# Improving a nanobody against a RelE/StbE family toxin, step by step

The target is a bacterial toxin of the RelE/StbE family, the toxin half of a toxin-antitoxin pair. The binder is a nanobody, a single antibody domain that mainly uses three variable loops, CDR1 to CDR3. Every structure and every outcome below was computed by a prediction model; none has been tested in the laboratory.

Target sequence: MKYRVDMNKEVRKFLHTHPEVSAKFISALEQIAQNPFDNALDIKKLQGQSHKYRLRIGKYRLLYEIIDEQILIYAYKAQSRGDVYK

Starting nanobody: QVKLEESGGGLVQAGRSLRLSCAASEHLSNFALIGWFRQAPGKERESVAVIYNPLSFISYADSVKGRFTISRDNAKKTLYLQMNSLKPEDTAVYYCAAIPESDLDPMSWGQGTQVTVSS

Co-folded model of the target and the binder:
Amino acid sequence: MKYRVDMNKEVRKFLHTHPEVSAKFISALEQIAQNPFDNALDIKKLQGQSHKYRLRIGKYRLLYEIIDEQILIYAYKAQSRGDVYK
Amino acid sequence: QVKLEESGGGLVQAGRSLRLSCAASEHLSNFALIGWFRQAPGKERESVAVIYNPLSFISYADSVKGRFTISRDNAKKTLYLQMNSLKPEDTAVYYCAAIPESDLDPMSWGQGTQVTVSS
Repeated sequence: MKYRVDMNKEVRKFLHTHPEVSAKFISALEQIAQNPFDNALDIKKLQGQSHKYRLRIGKYRLLYEIIDEQILIYAYKAQSRGDVYK
Repeated sequence: QVKLEESGGGLVQAGRSLRLSCAASEHLSNFALIGWFRQAPGKERESVAVIYNPLSFISYADSVKGRFTISRDNAKKTLYLQMNSLKPEDTAVYYCAAIPESDLDPMSWGQGTQVTVSS
């Protein structure tokens, strides 16, 4: 069973403004939609939060959740790892 | 090596329409990304309308939503941009660009086609 993929407005804008990395994230999301837990992607479950995950590609990360009752992968945040300076 | 060739640009009055075409050297299903970008004088190149093949996502710049429509004809290996209600701010060189799905290589670009919208 293949999950559907959707994303919020902020993620869509991030992907639109970062076309090369966005192609990699979209390809990865398609792989996740086919096999949420059996793939070669750099994914970690977020501690303290059920059903939420982080996908990493290069210096960027995409946060998504799996909503089983809707058969849905929902990407809700995209960011650079490089914001170490406060 | 992907070859992309844009056509359909020109000079047009504000409020009118143009349709851009991009002929690709291979099937459009081979791309993870194919889309339209533009660069106005003195500005950075920006994404206008993009198709992401793996999930069939289509994304538009906020400034063109409701006015521009991206579409494709897979049999003709051709990508289109229908540009309605054109504004002087749409004046730019428009590029077709794509990223192959197989290796996610750097983006391949067409030569560009000039669109000039007069008031």

Residues are numbered sequentially along each chain. The site on the target is mostly helical, with a greasy strip (V5, M7, I26, L29) bordered by polar and charged residues (R12, H16, S22, K24, E30). In the starting model, CDR2 of the nanobody covered most of this strip, CDR1 and CDR3 reached P19, A23 and K24, and the framework residues S47 and A61 held H16. Each step below changed the baseline, meaning the best design so far. A mutation was carried forward only if the prediction improved.

1. Step 1 tested M107H in CDR3. In the baseline, M107 rested against the target's P19. The mutation is predicted to weaken binding by a large margin, so the baseline stayed. The model found no reliable placement for H107. A likely reason is that histidine is more polar than methionine and suits a greasy contact with proline less well.

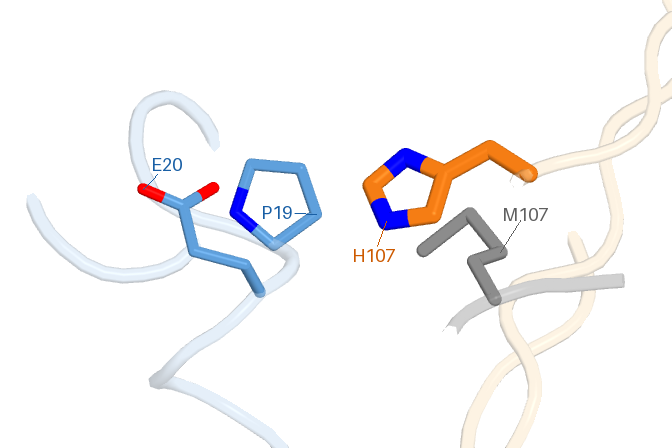
Close-up of M107H near target residues P19 and E20, with the old side chain in gray, the new one in orange and the target in blue. Throughout, dashed lines are the polar contacts of just the one model drawn; only those that persist from model to model count as bonds in the text.

2. Step 2 combined P54E + F57N + S59A in CDR2 with I99R in CDR3. P54 had touched I26, S27 and E30; F57 had covered M7 and I26; S59 had hydrogen-bonded to H16; and I99 had leaned on E20. Together they are expected to make a much weaker binder, and the baseline was kept. No new contacts could be read with confidence. Placing polar N57 and charged E54 against a greasy strip probably hurt, though the four effects cannot be separated.

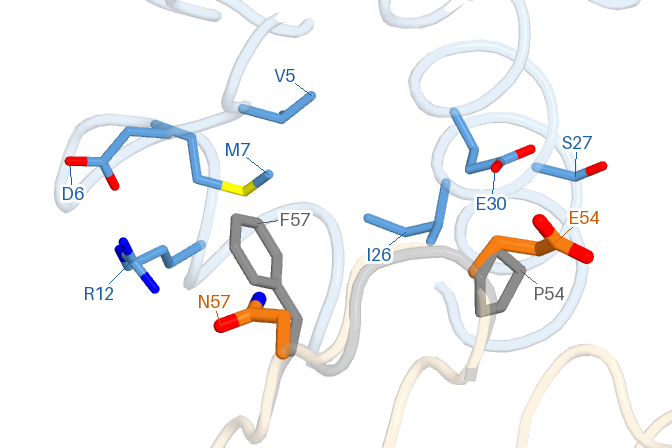
Close-up of P54E and F57N, laid onto the earlier pose, near target residues M7, I26, S27 and E30.

3. Step 3 combined Y52K + L55I in CDR2 with I99L + L104E in CDR3. Y52 had hydrogen-bonded to S22 and to the backbone of L15 while packing on S22, A23 and I26. L55 had filled the space among V5, I26, L29 and E30, I99 had met E20, and L104 had lain against K24. The set is predicted to weaken binding greatly, and the baseline was unchanged. The new side chains had no dependable positions. Losing the aromatic ring at 52 may have contributed, but no single mutation can be blamed.

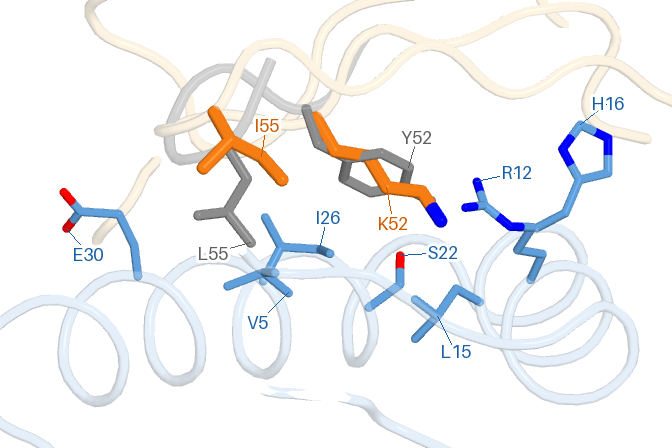
Close-up of Y52K and L55I, laid onto the earlier pose, near target residues V5, L15, S22, I26 and E30.

4. Step 4 tried Y52V + L55G + S59Y in CDR2 and L104S in CDR3. The original residues bridged S22 and L15 (Y52), filled the greasy strip (L55), bonded to H16 (S59) and covered K24 (L104). This variant is also expected to bind far more weakly, so it was dropped. The model gave no trustworthy new contacts. Glycine has no side chain to fill the space L55 had occupied, which is one plausible cause among four.

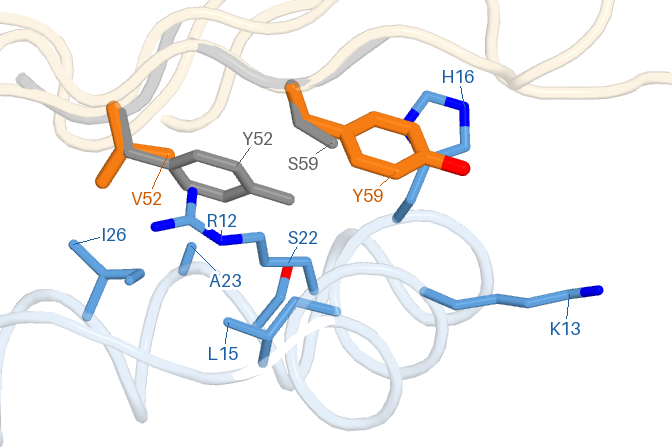
Close-up of Y52V and S59Y, laid onto the earlier pose, near target residues L15, H16, S22, A23 and I26.

5. Step 5 joined L33Y in CDR1, P54G + L55V in CDR2 and L104Y in CDR3. L33 had packed on P19 and A23, P54 on I26, S27 and E30, L55 on V5, I26, L29 and E30, and L104 on K24. A large loss of binding is predicted, and the baseline held. Where the new residues would sit remained unclear. Both CDR2 mutations removed greasy bulk, which may have thinned the packing, but their share is unknown.

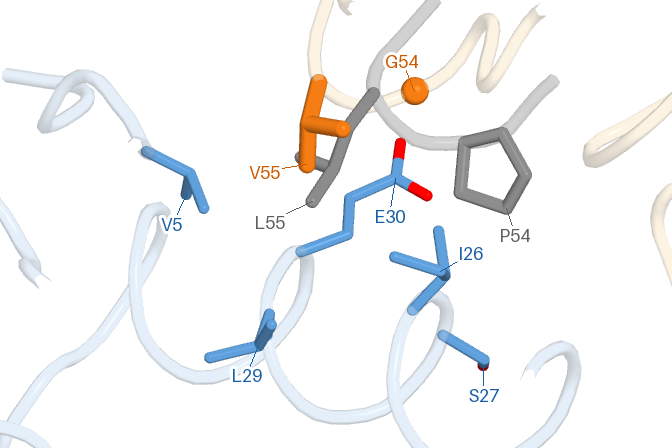
Close-up of P54G and L55V near target residues V5, I26, S27, L29 and E30.

6. Step 6 put together L33I in CDR1, Y52T in CDR2 and P106A + M107V in CDR3. L33 had touched P19 and A23, Y52 had bonded to S22 and the L15 backbone, and M107 had met P19, while P106 had no steady contact. The combination is predicted to weaken binding, and it was not carried forward. Its contacts could not be resolved. Threonine keeps a hydroxyl but lacks tyrosine's ring, so lost packing at 52 is a possible factor.

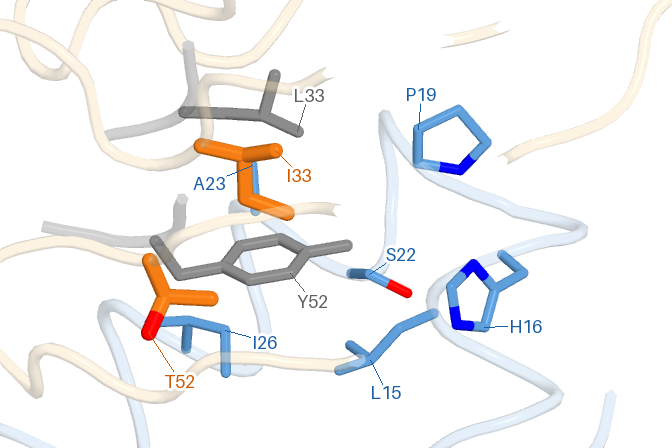
Close-up of L33I and Y52T near target residues L15, P19, S22, A23 and I26.

7. Step 7 tested Y52I + F57S + S59T in CDR2 with I99P in CDR3. Y52 had supplied hydrogen bonds and packing around S22, F57 had covered M7 and I26, S59 had bonded to H16, and I99 had touched E20. The result is expected to be a much weaker binder, leaving the baseline in place. No settled contacts emerged. Small, polar S57 probably covers M7 and I26 poorly, though the other three mutations may matter as much.

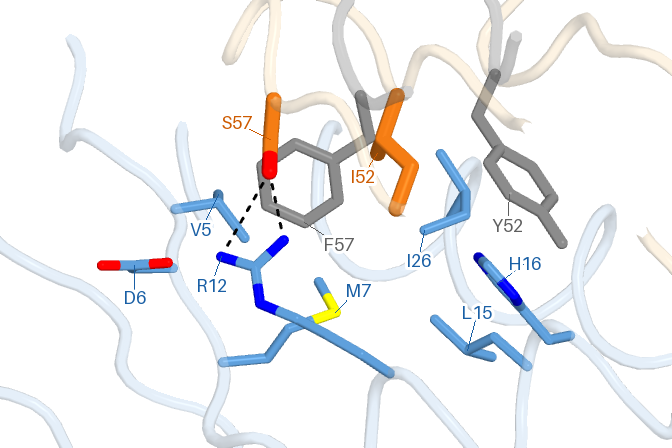
Close-up of Y52I and F57S near target residues M7, R12, L15 and I26.

8. Step 8 changed one CDR3 residue, I99L. I99 had packed on E20 at the edge of the site. On its own, the mutation is predicted to weaken binding, so isoleucine stayed. The position of L99 was uncertain. Both side chains are greasy and equal in size, differing only in where they branch, and the contacts do not explain the loss.

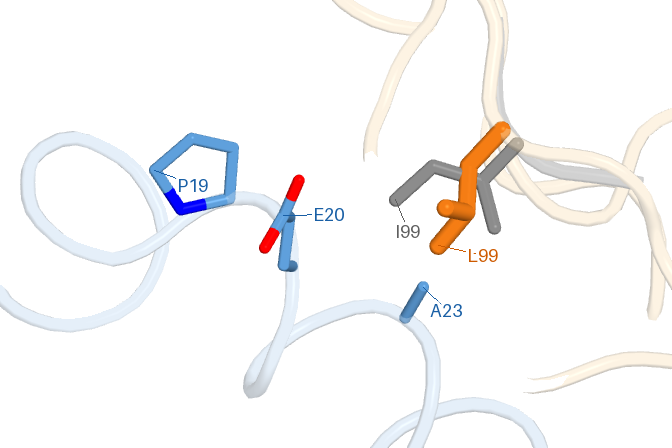
Close-up of I99L near target residues P19, E20 and A23.

9. Step 9 combined F57I in CDR2 with I99G + L104I + P106A in CDR3. F57 had covered M7 and I26, I99 had met E20, L104 had lain on K24, and P106 had made no steady contact. The four are predicted to weaken binding severely, and the baseline did not move. The new contacts stayed undefined. G99 gives up a whole side chain, which may be part of the cause.

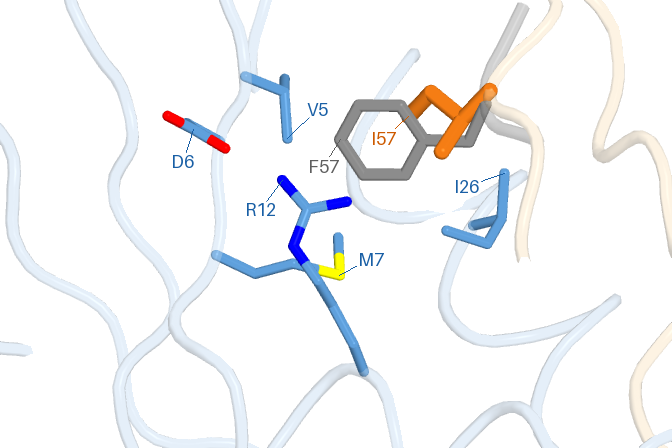
Close-up of F57I, laid onto the earlier pose, near target residues V5, M7, R12 and I26.

10. Step 10 brought in L33P in CDR1, L55I + F57P in CDR2 and L104F in CDR3. The old residues had touched P19 and A23 (L33), the V5, I26, L29 and E30 pocket (L55), M7 and I26 (F57), and K24 (L104). A far weaker binder is expected, so the set was rejected. The model could not place the replacements reliably. Proline is rigid, and two new ones may have disturbed the loops.

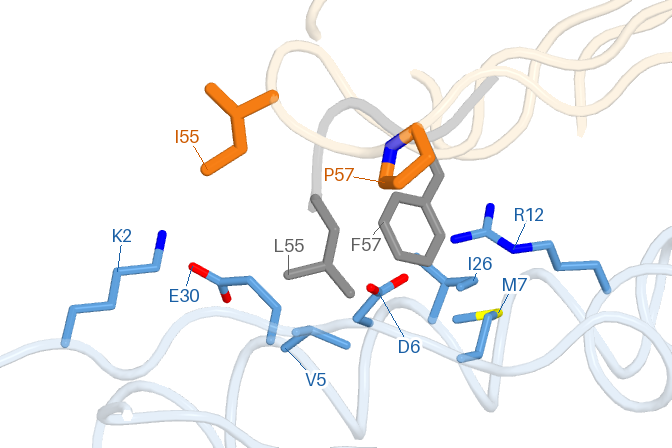
Close-up of L55I and F57P, laid onto the earlier pose, near target residues V5, M7, I26 and E30.

11. Step 11 tested S59D in CDR2 alone. S59 had hydrogen-bonded to the target's H16. The mutation is predicted to weaken binding by a wide margin, and serine was retained. D59 had no clear contacts. Aspartate is larger than serine and negatively charged, and this spot probably tolerates neither change well.

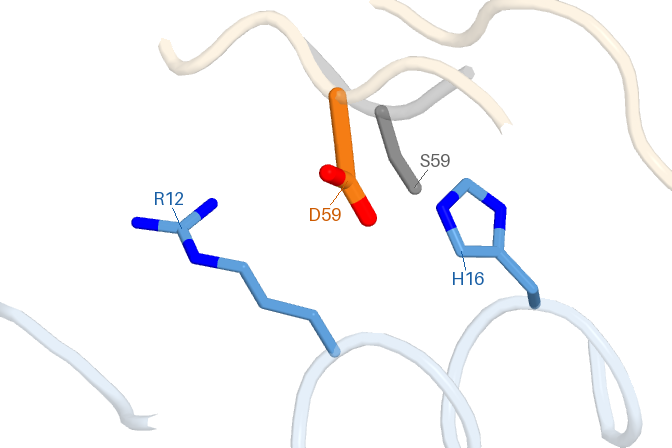
Close-up of S59D near target residues R12 and H16.

12. Step 12 tested P54A in CDR2 alone. P54 had packed on I26, S27 and E30. The mutation is predicted to strengthen binding, and the design with A54 became the baseline. A54 kept all three contacts. Nearby, the backbone of L55 gained a hydrogen bond to E30, while Y52 lost its bond to the L15 backbone. Alanine is small and nonpolar, and seems to preserve the contact without needing proline's rigid ring.

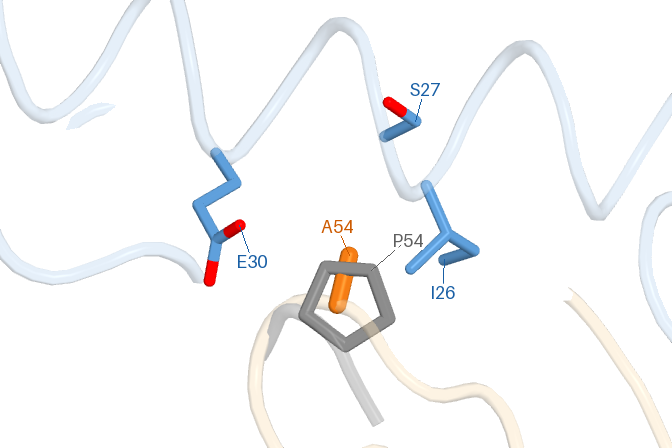
Close-up of P54A near target residues I26, S27 and E30.

13. Step 13 combined four CDR2 mutations, Y52E + A54S + L55Y + F57V. In the new baseline, Y52 bonded to S22 and packed on S22, A23 and I26; A54 touched I26, S27 and E30; L55 packed on V5, I26 and E30; and F57 covered M7 and I26. Together they are expected to bind far more weakly, so none was kept. Their contacts could not be determined. Charged E52 suits the greasy part of its surroundings poorly, but its own effect was not isolated.

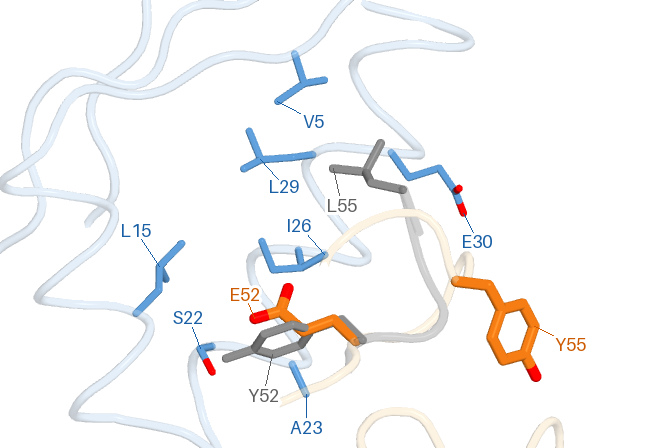
Close-up of Y52E and L55Y, laid onto the earlier pose, near target residues V5, S22, A23, I26 and E30.

14. Step 14 tested F57M in CDR2 alone. F57 had packed on M7 and I26. The mutation is predicted to strengthen binding, and M57 joined the baseline. It held the same two contacts, while M107 in CDR3 lost its contact with P19. Methionine is greasy and flexible, which fits this surface, but the listed contacts do not account for the gain.

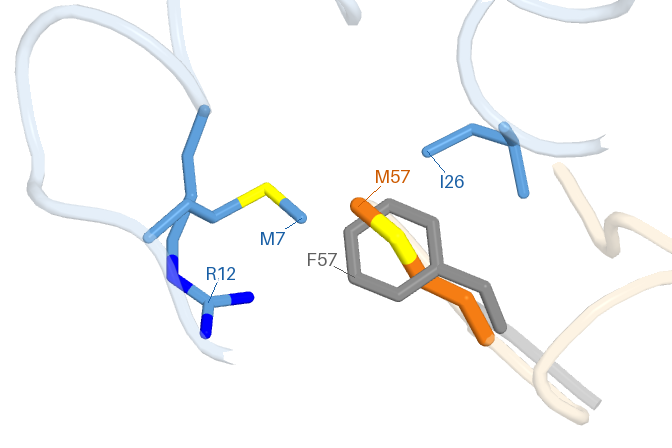
Close-up of F57M near target residues M7, R12 and I26.

15. Step 15 combined S29G in CDR1, M57Y in CDR2 and P100L + P106L in CDR3. M57 had packed on M7 and I26; the other three had no steady contact. This set is predicted to strengthen binding, and all four mutations were carried forward. Y57 kept M7 and I26, and added packing and a hydrogen bond to R12. L104 regained K24 and M107 regained P19, while L33 lost P19 and I99 lost E20. Tyrosine offers both a ring and a hydroxyl, a plausible benefit beside R12, yet the gain belongs to the set as a whole.

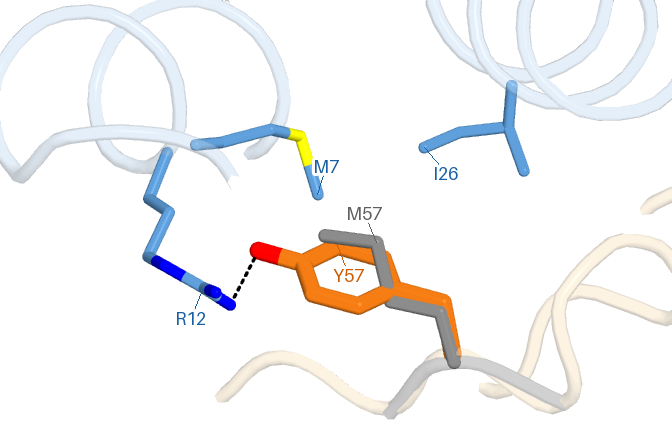
Close-up of M57Y near target residues M7, R12 and I26.

16. Step 16 tested S59T in CDR2 alone. S59 still hydrogen-bonded to H16. The mutation is predicted to weaken binding, so serine remained. T59 kept the bond and even added packing on H16, so the contacts do not explain the loss. The extra methyl group may simply be too bulky here.

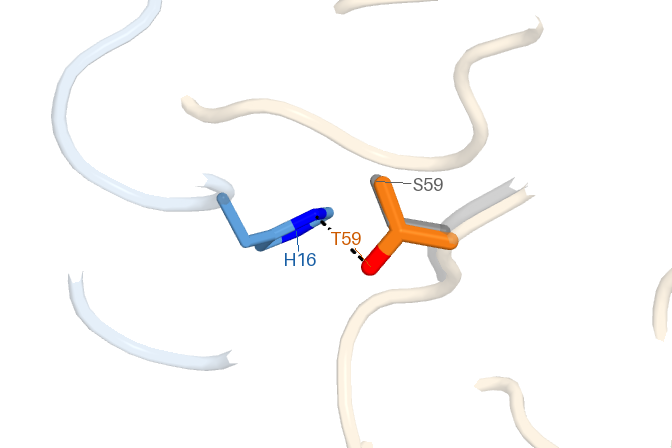
Close-up of S59T near target residue H16.

17. Step 17 tested L55V in CDR2 alone. L55 had packed on V5, I26 and E30, with a backbone hydrogen bond to E30. The mutation is predicted to weaken binding greatly, and leucine stayed. V55 still touched V5 and I26 but lost E30 entirely. Around it, A54 lost I26, Y57 lost M7 and Y52 lost A23, though Y52 regained its bond to the L15 backbone and I99 touched A23. Valine is shorter than leucine, and probably fills the space less fully.

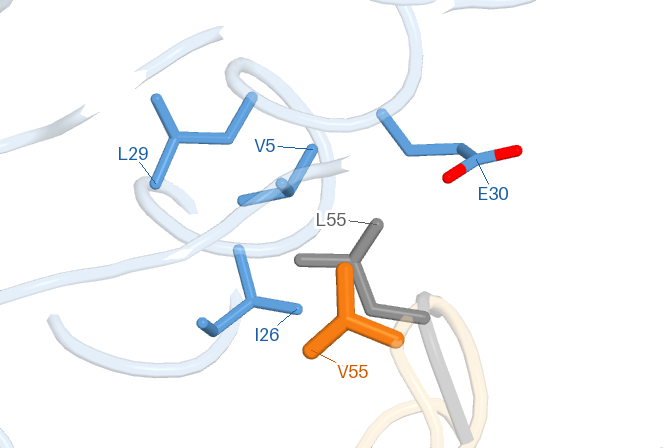
Close-up of L55V near target residues V5, I26, L29 and E30.

The overall best was therefore the design from step 15, carrying S29G + P54A + F57Y + P100L + P106L. It is predicted to bind far more strongly than the starting nanobody.

Final nanobody: QVKLEESGGGLVQAGRSLRLSCAASEHLGNFALIGWFRQAPGKERESVAVIYNALSYISYADSVKGRFTISRDNAKKTLYLQMNSLKPEDTAVYYCAAILESDLDLMSWGQGTQVTVSS

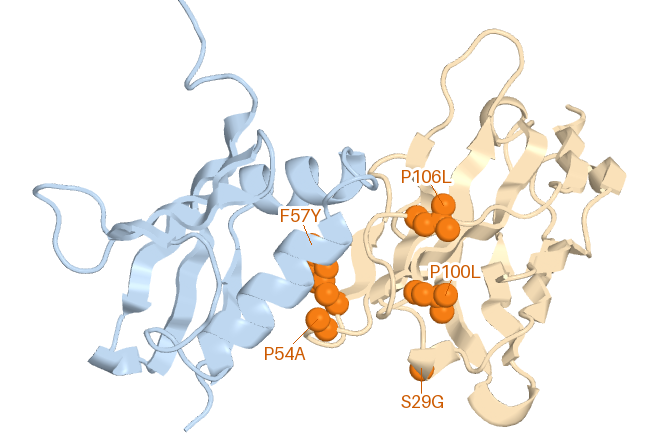
The whole final complex, with the target in pale blue, the nanobody in pale orange and the changed side chains as orange spheres.

What does this target want from a binder? The predictions favor a CDR2 that covers the greasy strip closely. Position 55 carries much of this and favors leucine: valine alone was costly, and isoleucine, glycine and tyrosine appeared only in losing sets. Position 54 favors small, nonpolar alanine. Position 57 favors a large side chain that can cover M7 and I26; methionine helped alone, and tyrosine, which also reached R12, helped as part of a set. Position 59 favors serine beside H16, since both aspartate and threonine lost when tested alone.

Tyrosine at 52 is worth keeping for its packing and its bond to S22, although its replacements were only ever tested in combinations. In CDR3, the predictions favor methionine over histidine at 107, against P19, and isoleucine over leucine at 99. L104 and D105 both meet K24, D105 through a salt bridge; L104 was replaced only within losing sets, and D105 was never varied. S47 and A61, which hold H16, were not varied either, so leaving them alone is the cautious choice. What to avoid, on this evidence, is shortening L55, adding charge or bulk at 59, and changing several contact residues at once, which rarely helped and hid the cause.